The target is a C40 family peptidase from an Armatimonadota bacterium.

Target sequence: MKPTTDEAADALIMRLVAEAREEKATTVSDSEASAKLKSKAVQQALKLRGSRYRYGGSSRGGFDCSGFTQYVYKRMGVNLPHSSAAQFKCGEPVARKDLKPGDLVFFGRGSRYVGHVGIYIGDNQFVHASNPSRGVVVDSLSAKYYASRYRGARRVRK

Starting binder: QKYNVAFSREFSEEFAKFVKKNKKLGKSEEELLKLIKKEFEFESLEEAKEYYKQFKKWFPFLLQ

Predicted complex (target, then binder):
């Protein structure tokens, strides 16, 4: 005894609508404060796009990679060290599949050190102070250069 | 598009120190690139060469 094609489609549609409403309500009610905090970090980071890169920089006059993340998170009440390697030890580790906007993403050179850091902004993208030629820009974790150098992620809290 | 990132201040200082040391020892650029590749674990001489080229452009003051 199988439902007709129309009945099966109707049942599927009703389940999808109910699931979407349940997911939306849960997202709004249970994590609103957390999402708002992370949204502020991403908003601050994106406002800084186009900022200059500066060796050792941690201010609007210019940033290096960890100075950029330090600056953004300082406005969130989180004091990060001005070192990507030290930032890699802050907060809680986050698996690649569990990334959320605001998470710190780290990249390495060789086996010894984490050498670069950015802020995940969703959709497999991150914002970072890339290099003196590019400054603060958005790049994709899916790009071969970043994918092959990915070292992990950290979720920091106040 | 395939642009390298400028790695951390700490990495850049170690890189510059390594380069200056080996140049002081009289290493040719070809020899230096082989040493750079090995020390910093680049995947190829081409990658090491491109990084060193970019590094000289970005942070010449570290190599003086």
């Amino acid at each position: 005894m199988k439902p007709t094609t129309d009945e099966a489609a109707d049942a599927l549609i009703m389940r999808l609508v109910a699931e979407a409403r349940e997911e939306k309500a849960t997202t709004v009610s249970d994590s609103e404060a957390s999402a708002k905090l992370k949204s502020k970090a991403v908003q601050q980071a994106l406002k800084l796009r186009g900022s200059r890169y500066r060796y050792g920089g941690s201010s609007r006059g210019g940033f290096d990679c960890s100075g950029f993340t330090q600056y953004v998170y300082k406005r969130m009440g989180v004091n990060l060290p001005h070192s990507s390697a030290a930032q890699f030890k802050c907060g809680e580790p986050v698996a690649r599949k569990d990334l959320k906007p605001g998470d710190l993403v780290f990249f390495g050179r060789g086996s010894r050190y984490v050498g670069h850091v950015g802020i995940y902004i969703g959709d497999n993208q991150f914002v970072h102070a890339s290099n003196p030629s590019r400054g603060v820009v958005v790049d994709s974790l899916s790009a071969k250069y970043y994918a092959s150098r990915y070292r992990g992620a950290r979720r920091v809290r106040k | 598009q395939k642009y390298n990132v400028a790695f951390s201040r700490e990495f850049s200082e170690e890189f510059a120190k390594f380069v200056k040391k080996n140049k002081k020892l009289g290493k040719s650029e070809e020899e230096l690139l082989k040493l750079i590749k090995k020390e910093f674990e680049f995947e190829s001489l081409e990658e090491a060469k491109e990084y060193y080229k970019q590094f000289k452009k970005w942070f010449p003051f570290l190599l003086q």

All structures here were computed rather than measured, as was every verdict on whether a swap strengthened, weakened or preserved binding.

## Mutant 1: V5I and F7M

In the binder's N-terminal loop, Val5 lay against the target's His116, Tyr145 and Tyr146, and Phe7 against Gly108, Arg109, Gly115 and His116. The swaps likely favored complex formation, and the mutant became the incumbent. Ile5 kept valine's partners, while Met7 retained only the glycines. Extra hydrophobic bulk at 5 or flexibility at 7 may have helped.

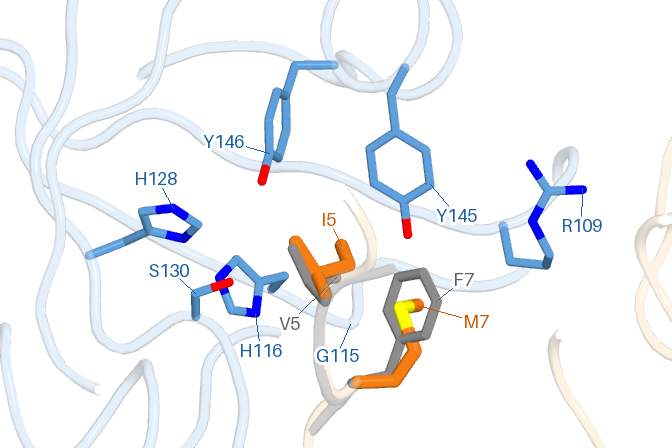
V5I and F7M near the target's Gly115, His116 and Tyr145, with old side chains gray, new ones orange and target residues blue. Each close-up shows one of several predicted models, with close polar atoms joined by dashes; some don't hold up in repeat predictions, and the text doesn't count them.

## Mutant 2: R9L and L62F

The binder's Arg9, in helix 1, formed a salt bridge with the target's Asp64 and hydrogen-bonded to the His82 backbone. Both it and Leu62, in the C-terminal loop, touched target Tyr55. Of the two designs, the incumbent was by far the better predicted binder. The mutant could not be placed reliably on the target, plausibly because leucine cannot replace arginine's polar bonds, though Phe62 may share the blame.

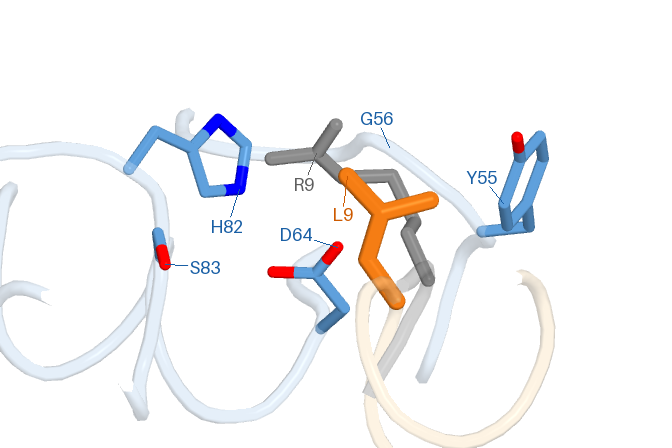
R9L near the target's Tyr55, Asp64 and His82.

## Mutant 3: A6F, F11A and E47R

Loop residue Ala6 touched the target's Tyr53 and Asn131, its backbone bonding to His116 and Ser130. Phe11 in helix 1 met target Arg109 and Tyr113, and Glu47 in helix 3 paired with Arg109 and Arg149. With these swaps, predicted binding ended up much worse. The binder shifted, Phe6 reached toward target Phe107, Ala11 made little contact, and Arg47 held nothing steadily. Putting a positive charge near target arginines probably contributed.

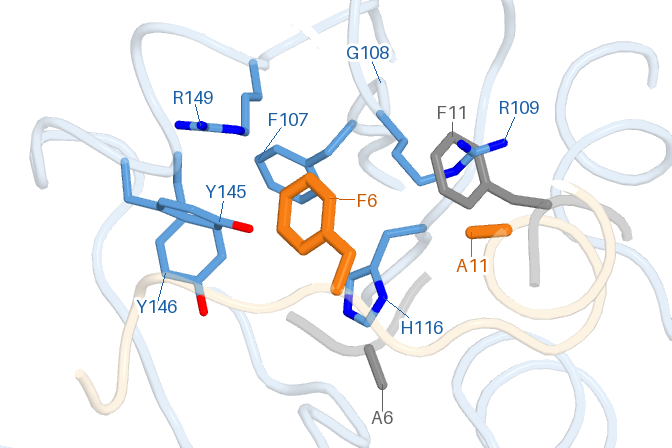
A6F and F11A near the target's Phe107, Arg109 and His116.

## Mutant 4: A6G and L62V

These swaps trimmed Ala6, with its backbone bonds to target His116 and Ser130, and Leu62, resting on Tyr55. They likely disfavored complex formation strongly. Val62 still reached Tyr55, but Gly6 only grazed its former bonding partners, suggesting that glycine left the loop too loose.

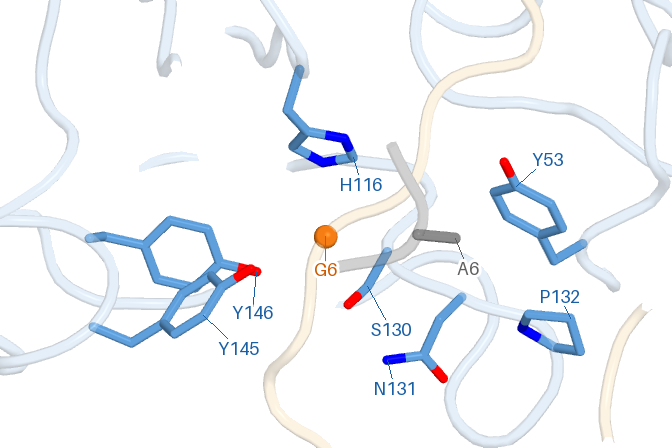
A6G near the target's His116, Ser130 and Asn131.

## Mutant 5: I5G and F59R

Ile5 sat against the target's His116, Tyr145 and Tyr146, and Phe59, in the C-terminal loop, against Tyr53, Tyr55 and Pro132. Between incumbent and mutant, the prediction heavily favored the incumbent. Gly5 made only a backbone bond to target Asn131, while Arg59 bonded to Tyr53 and kept Tyr55 but lost Pro132. Both swaps removed hydrophobic surface from aromatic patches, a likely cost.

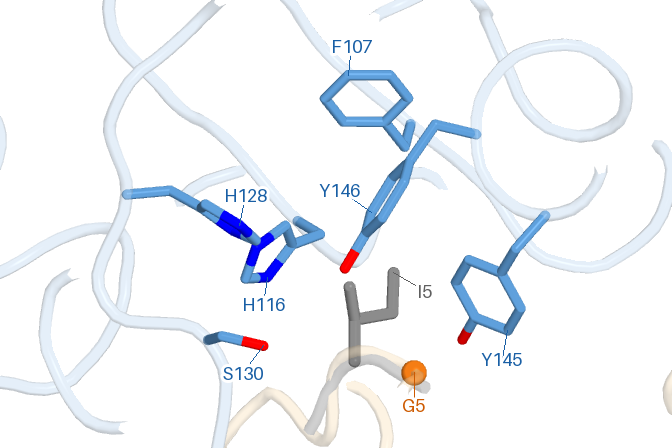
I5G near the target's His116, Tyr145 and Tyr146.

## Mutant 6: N4H, A6P and F11D

Loop residue Asn4 touched target Tyr145 and made backbone bonds to Ser130 and Asn131. Ala6 bonded to His116 and Ser130, and Phe11 leaned on Arg109 and Tyr113. This time the binder ended up binding better in the model, and all three swaps were kept.

The binder settled differently. His4 made only glancing contacts, Pro6 nestled against target His116, Ser130, Tyr145 and Tyr146, and Asp11 hydrogen-bonded to Tyr113. The binder's Tyr3 gained backbone bonds to Asn131 and Ser133. Proline may have stiffened the loop usefully, but no swap was tested alone.

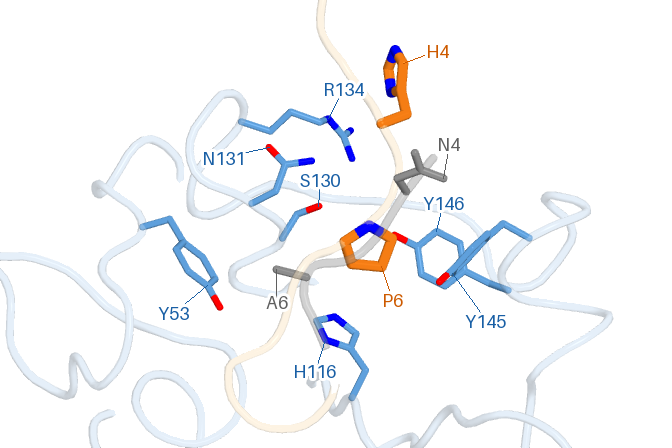
A6P and N4H near the target's His116, Ser130, Asn131 and Tyr145.

## Mutant 7: P6Y and E10L

Pro6 occupied the patch around target His116, while Glu10 in helix 1 hydrogen-bonded to Ser83, Ser84 and the Ala85 backbone. The swaps likely hindered complex formation severely. Tyr6 reached target Phe107 and Arg149, but Leu10 merely brushed Ala85. Leucine's inability to accept hydrogen bonds is one probable cause.

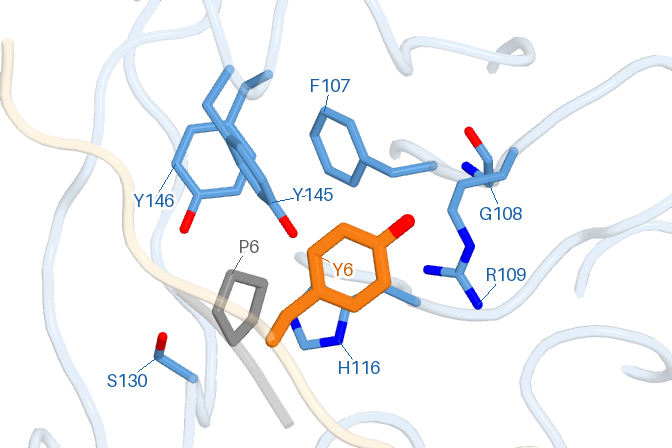
P6Y near the target's Phe107, His116 and Tyr145.

## Mutant 8: Y3E, P6S and E13V

In the loop, Tyr3 bonded through its backbone to target Asn131 and Ser133, and Pro6 lay against His116, Tyr145 and Tyr146. Glu13 in helix 1 hydrogen-bonded to Tyr55. Of the two designs, the incumbent was expected to bind much better. The binder moved, Glu3 kept only Asn131, Ser6 lost the tyrosine packing, and Val13 scarcely met Tyr55. Any of these losses could have mattered.

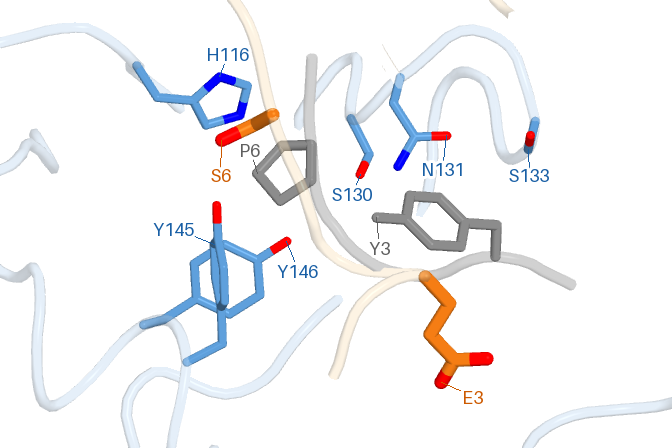
P6S and Y3E near the target's His116, Asn131 and Ser133.

## Mutant 9: E10D, D11F and W58Y

Glu10 held the target's Ser83 to Ala85, Asp11 bonded to Tyr113, and Trp58 in helix 3 covered Asn131, Pro132 and Ser133. Here the modelled binding ended up worse. Asp10 kept the serine bonds, but both it and Phe11 lost their bonds to Tyr113, and Tyr58 touched only Pro132. A weaker hold on Tyr113 may explain the decline.

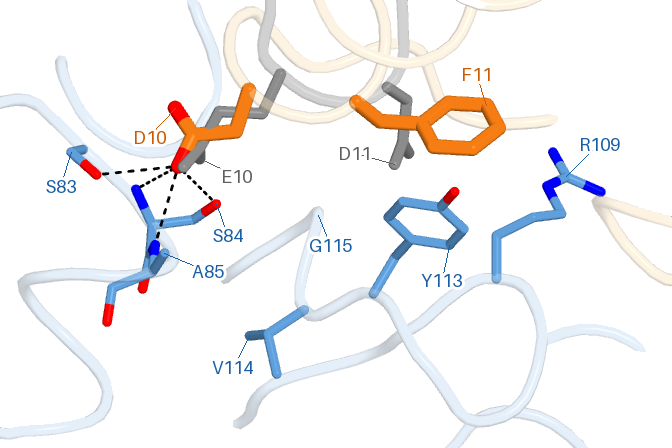
E10D and D11F near the target's Ser83, Ser84 and Tyr113.

## Mutant 10: R9Q and D11E

Arg9 paired with target Asp64, and Asp11 hydrogen-bonded to Tyr113. The swaps likely disfavored complex formation. The binder shifted, with Gln9 staying on Tyr55 but losing Asp64, and Glu11 touching Tyr113 without bonding. Charge at 9 and side-chain length at 11 may both count.

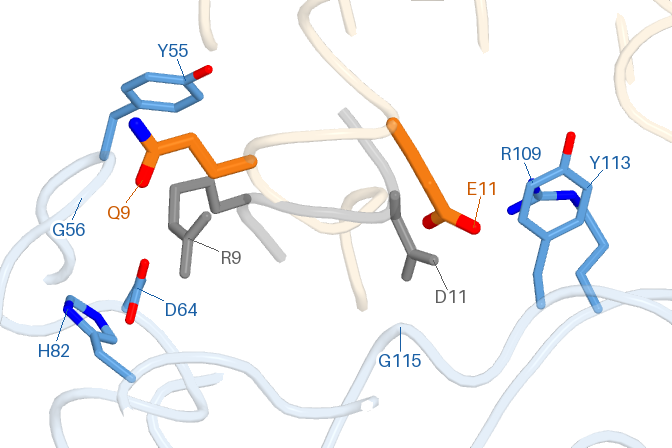
R9Q and D11E near the target's Tyr55, Asp64 and Tyr113.

## Mutant 11: K2R and P6D

Lys2, near the N-terminus, skimmed target Ser133 and Arg134, while Pro6 sat against His116, Ser130, Tyr145 and Tyr146. The better predicted binder of the pair was the incumbent. Arg2 found no lasting partner. Asp6 hydrogen-bonded to Ser130 and Tyr146, but the binder's Tyr3 lost its backbone bonds, perhaps because the loop lacked proline's restraint.

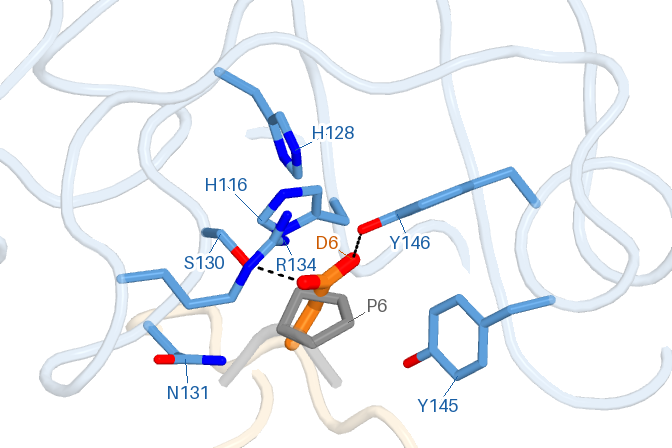
P6D near the target's His116, Ser130 and Tyr146.

## Mutant 12: P6Y and E41D

Pro6, beside target His116, was swapped along with Glu41, which lay in the loop after helix 2, touching Arg109 and bonding to Gly110 and Arg149. Predicted binding came out far worse. Tyr6 again reached target Phe107, Tyr3 lost its backbone bonds, and the shorter Asp41 nearly let go. Every aromatic tried at 6 accompanied a large drop, hinting that a bulky ring displaces the loop.

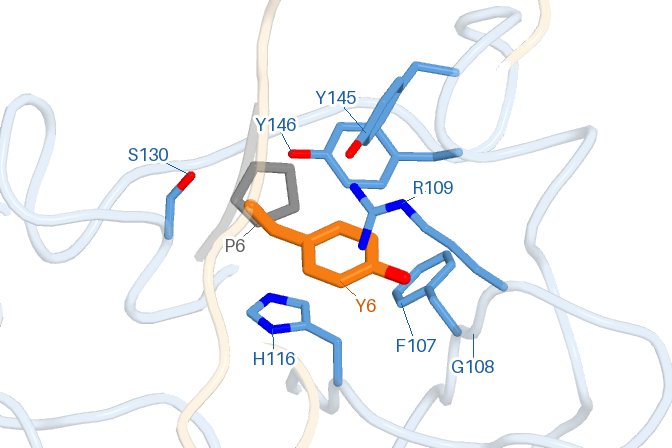
P6Y near the target's Phe107, Arg109 and His116.

## Mutant 13: E14I and E43Y

Glu14 in helix 1 rested on target Tyr113, and loop residue Glu43 formed a salt bridge with Lys144. The swaps likely worked strongly against complex formation. Both new residues touched the same partners, but the salt bridge vanished. Losing acids near a basic target surface may have hurt, though the contacts only partly explain so large a drop.

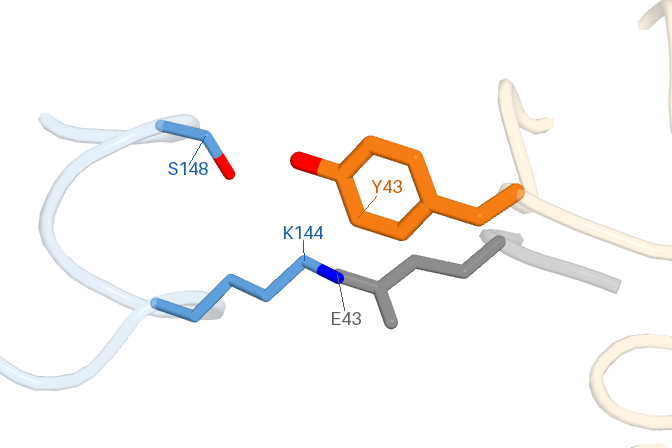
E43Y near the target's Lys144 and Ser148.

## Mutant 14: K2S and F61V

Lys2 lightly touched target Ser133 and Arg134, and Phe61, in the C-terminal loop, lay against Tyr55. Of the two, the incumbent was computed to bind better. Ser2 behaved much like lysine, whereas Val61 lost steady contact, pointing to the missing aromatic packing as the likelier cause.

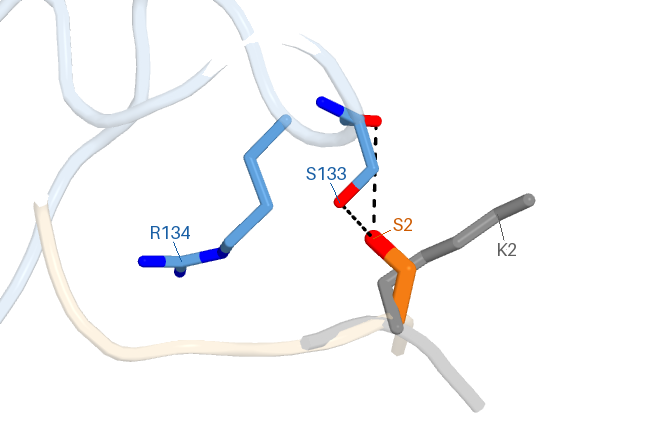
K2S near the target's Ser133 and Arg134.

## Mutant 15: S12T and W58N

Ser12 in helix 1 grazed target Tyr55, and Trp58 spanned Asn131, Pro132 and Ser133. With these swaps, predicted binding improved, making this the new incumbent. Thr12 remained marginal and Asn58 touched only Pro132, while the binder's Lys2 and Met7 gained contact with Arg134 and Asn131, respectively. Removing the indole may have made room, but the contacts offer no firm explanation.

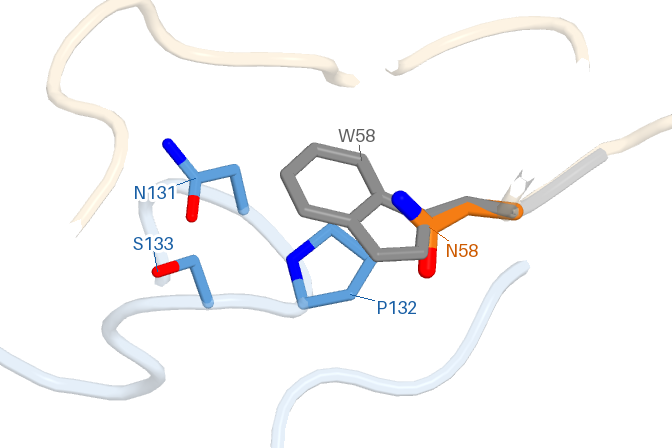
W58N near the target's Asn131, Pro132 and Ser133.

## Mutant 16: E10T and N58G

Glu10 hydrogen-bonded along the target's Ser83 to Ala85, and Asn58 touched Pro132. The swaps likely disfavored complex formation. Thr10 lay against Tyr113 and Gly115 instead, apparently too short for the serines. Gly58 lost contact and may also have weakened its helix.

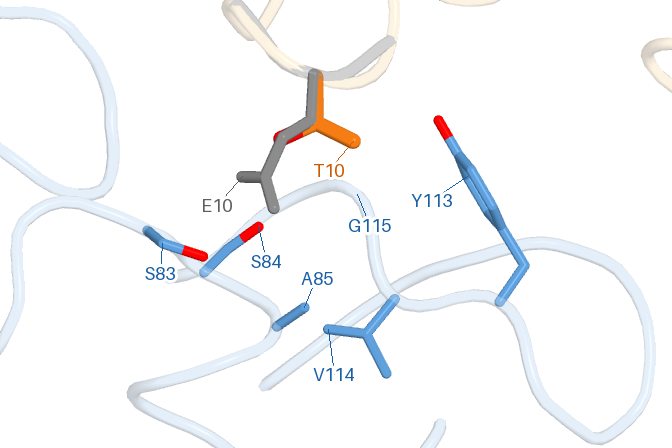
E10T near the target's Ser83, Ser84 and Tyr113.

## Mutant 17: K2E and E10D

Lys2 now rested on target Arg134, and Glu10 still held Ser83, Ser84 and Ala85. The better predicted binder of the two was the incumbent. Glu2 gained a salt bridge with Arg134, but Asp10 lost Ser83 and Ala85. Aspartate had kept those bonds in mutant 9, so it can reach them, though perhaps less reliably than glutamate.

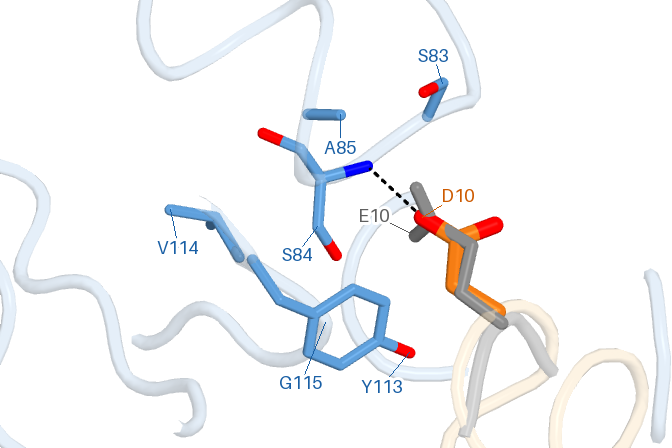
E10D near the target's Ser83, Ser84 and Ala85.

## What the target wants

The best design was mutant 15, carrying N4H, V5I, A6P, F7M, F11D, S12T and W58N. It had a confidently modelled interface and was predicted to bind far better than the starting binder.

Final binder: QKYHIPMSREDTEEFAKFVKKNKKLGKSEEELLKLIKKEFEFESLEEAKEYYKQFKKNFPFLLQ

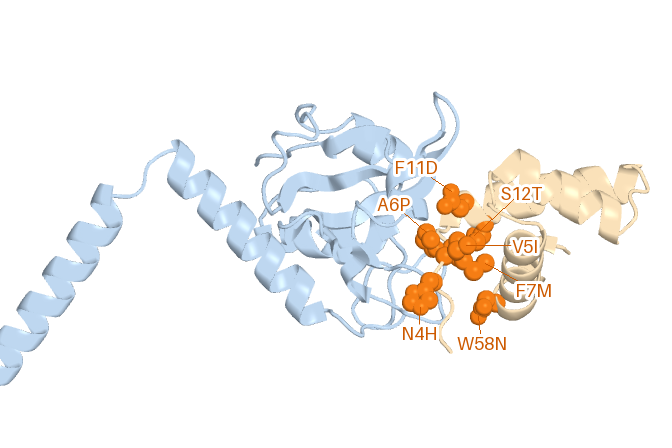
The final complex, with the target pale blue, the binder pale orange and side chains that differ from the start as orange spheres.

Because swaps always came in groups, individual preferences remain inferences. The predictions favor an N-terminal loop whose backbone bonds to the target's Ser130, Asn131 and Ser133, with hydrophobic Ile5 and compact, rigid Pro6 against Tyr145 and its neighbors. In helix 1 they favor Arg9 for target Asp64, the long acid Glu10 for Ser83 to Ala85, and the short acid Asp11 for Tyr113. Glu13, Phe59, Phe61 and Leu62 surround target Tyr55, while Glu39 and Glu43 complement Arg109 and Lys144. Position 58 does not appear to need a large ring.

The predictions argue against glycine in the N-terminal loop, aromatic or polar replacements for Pro6, neutralizing Arg9, shortening Glu10, and removing the aromatics around Tyr55 or the acids facing basic target residues.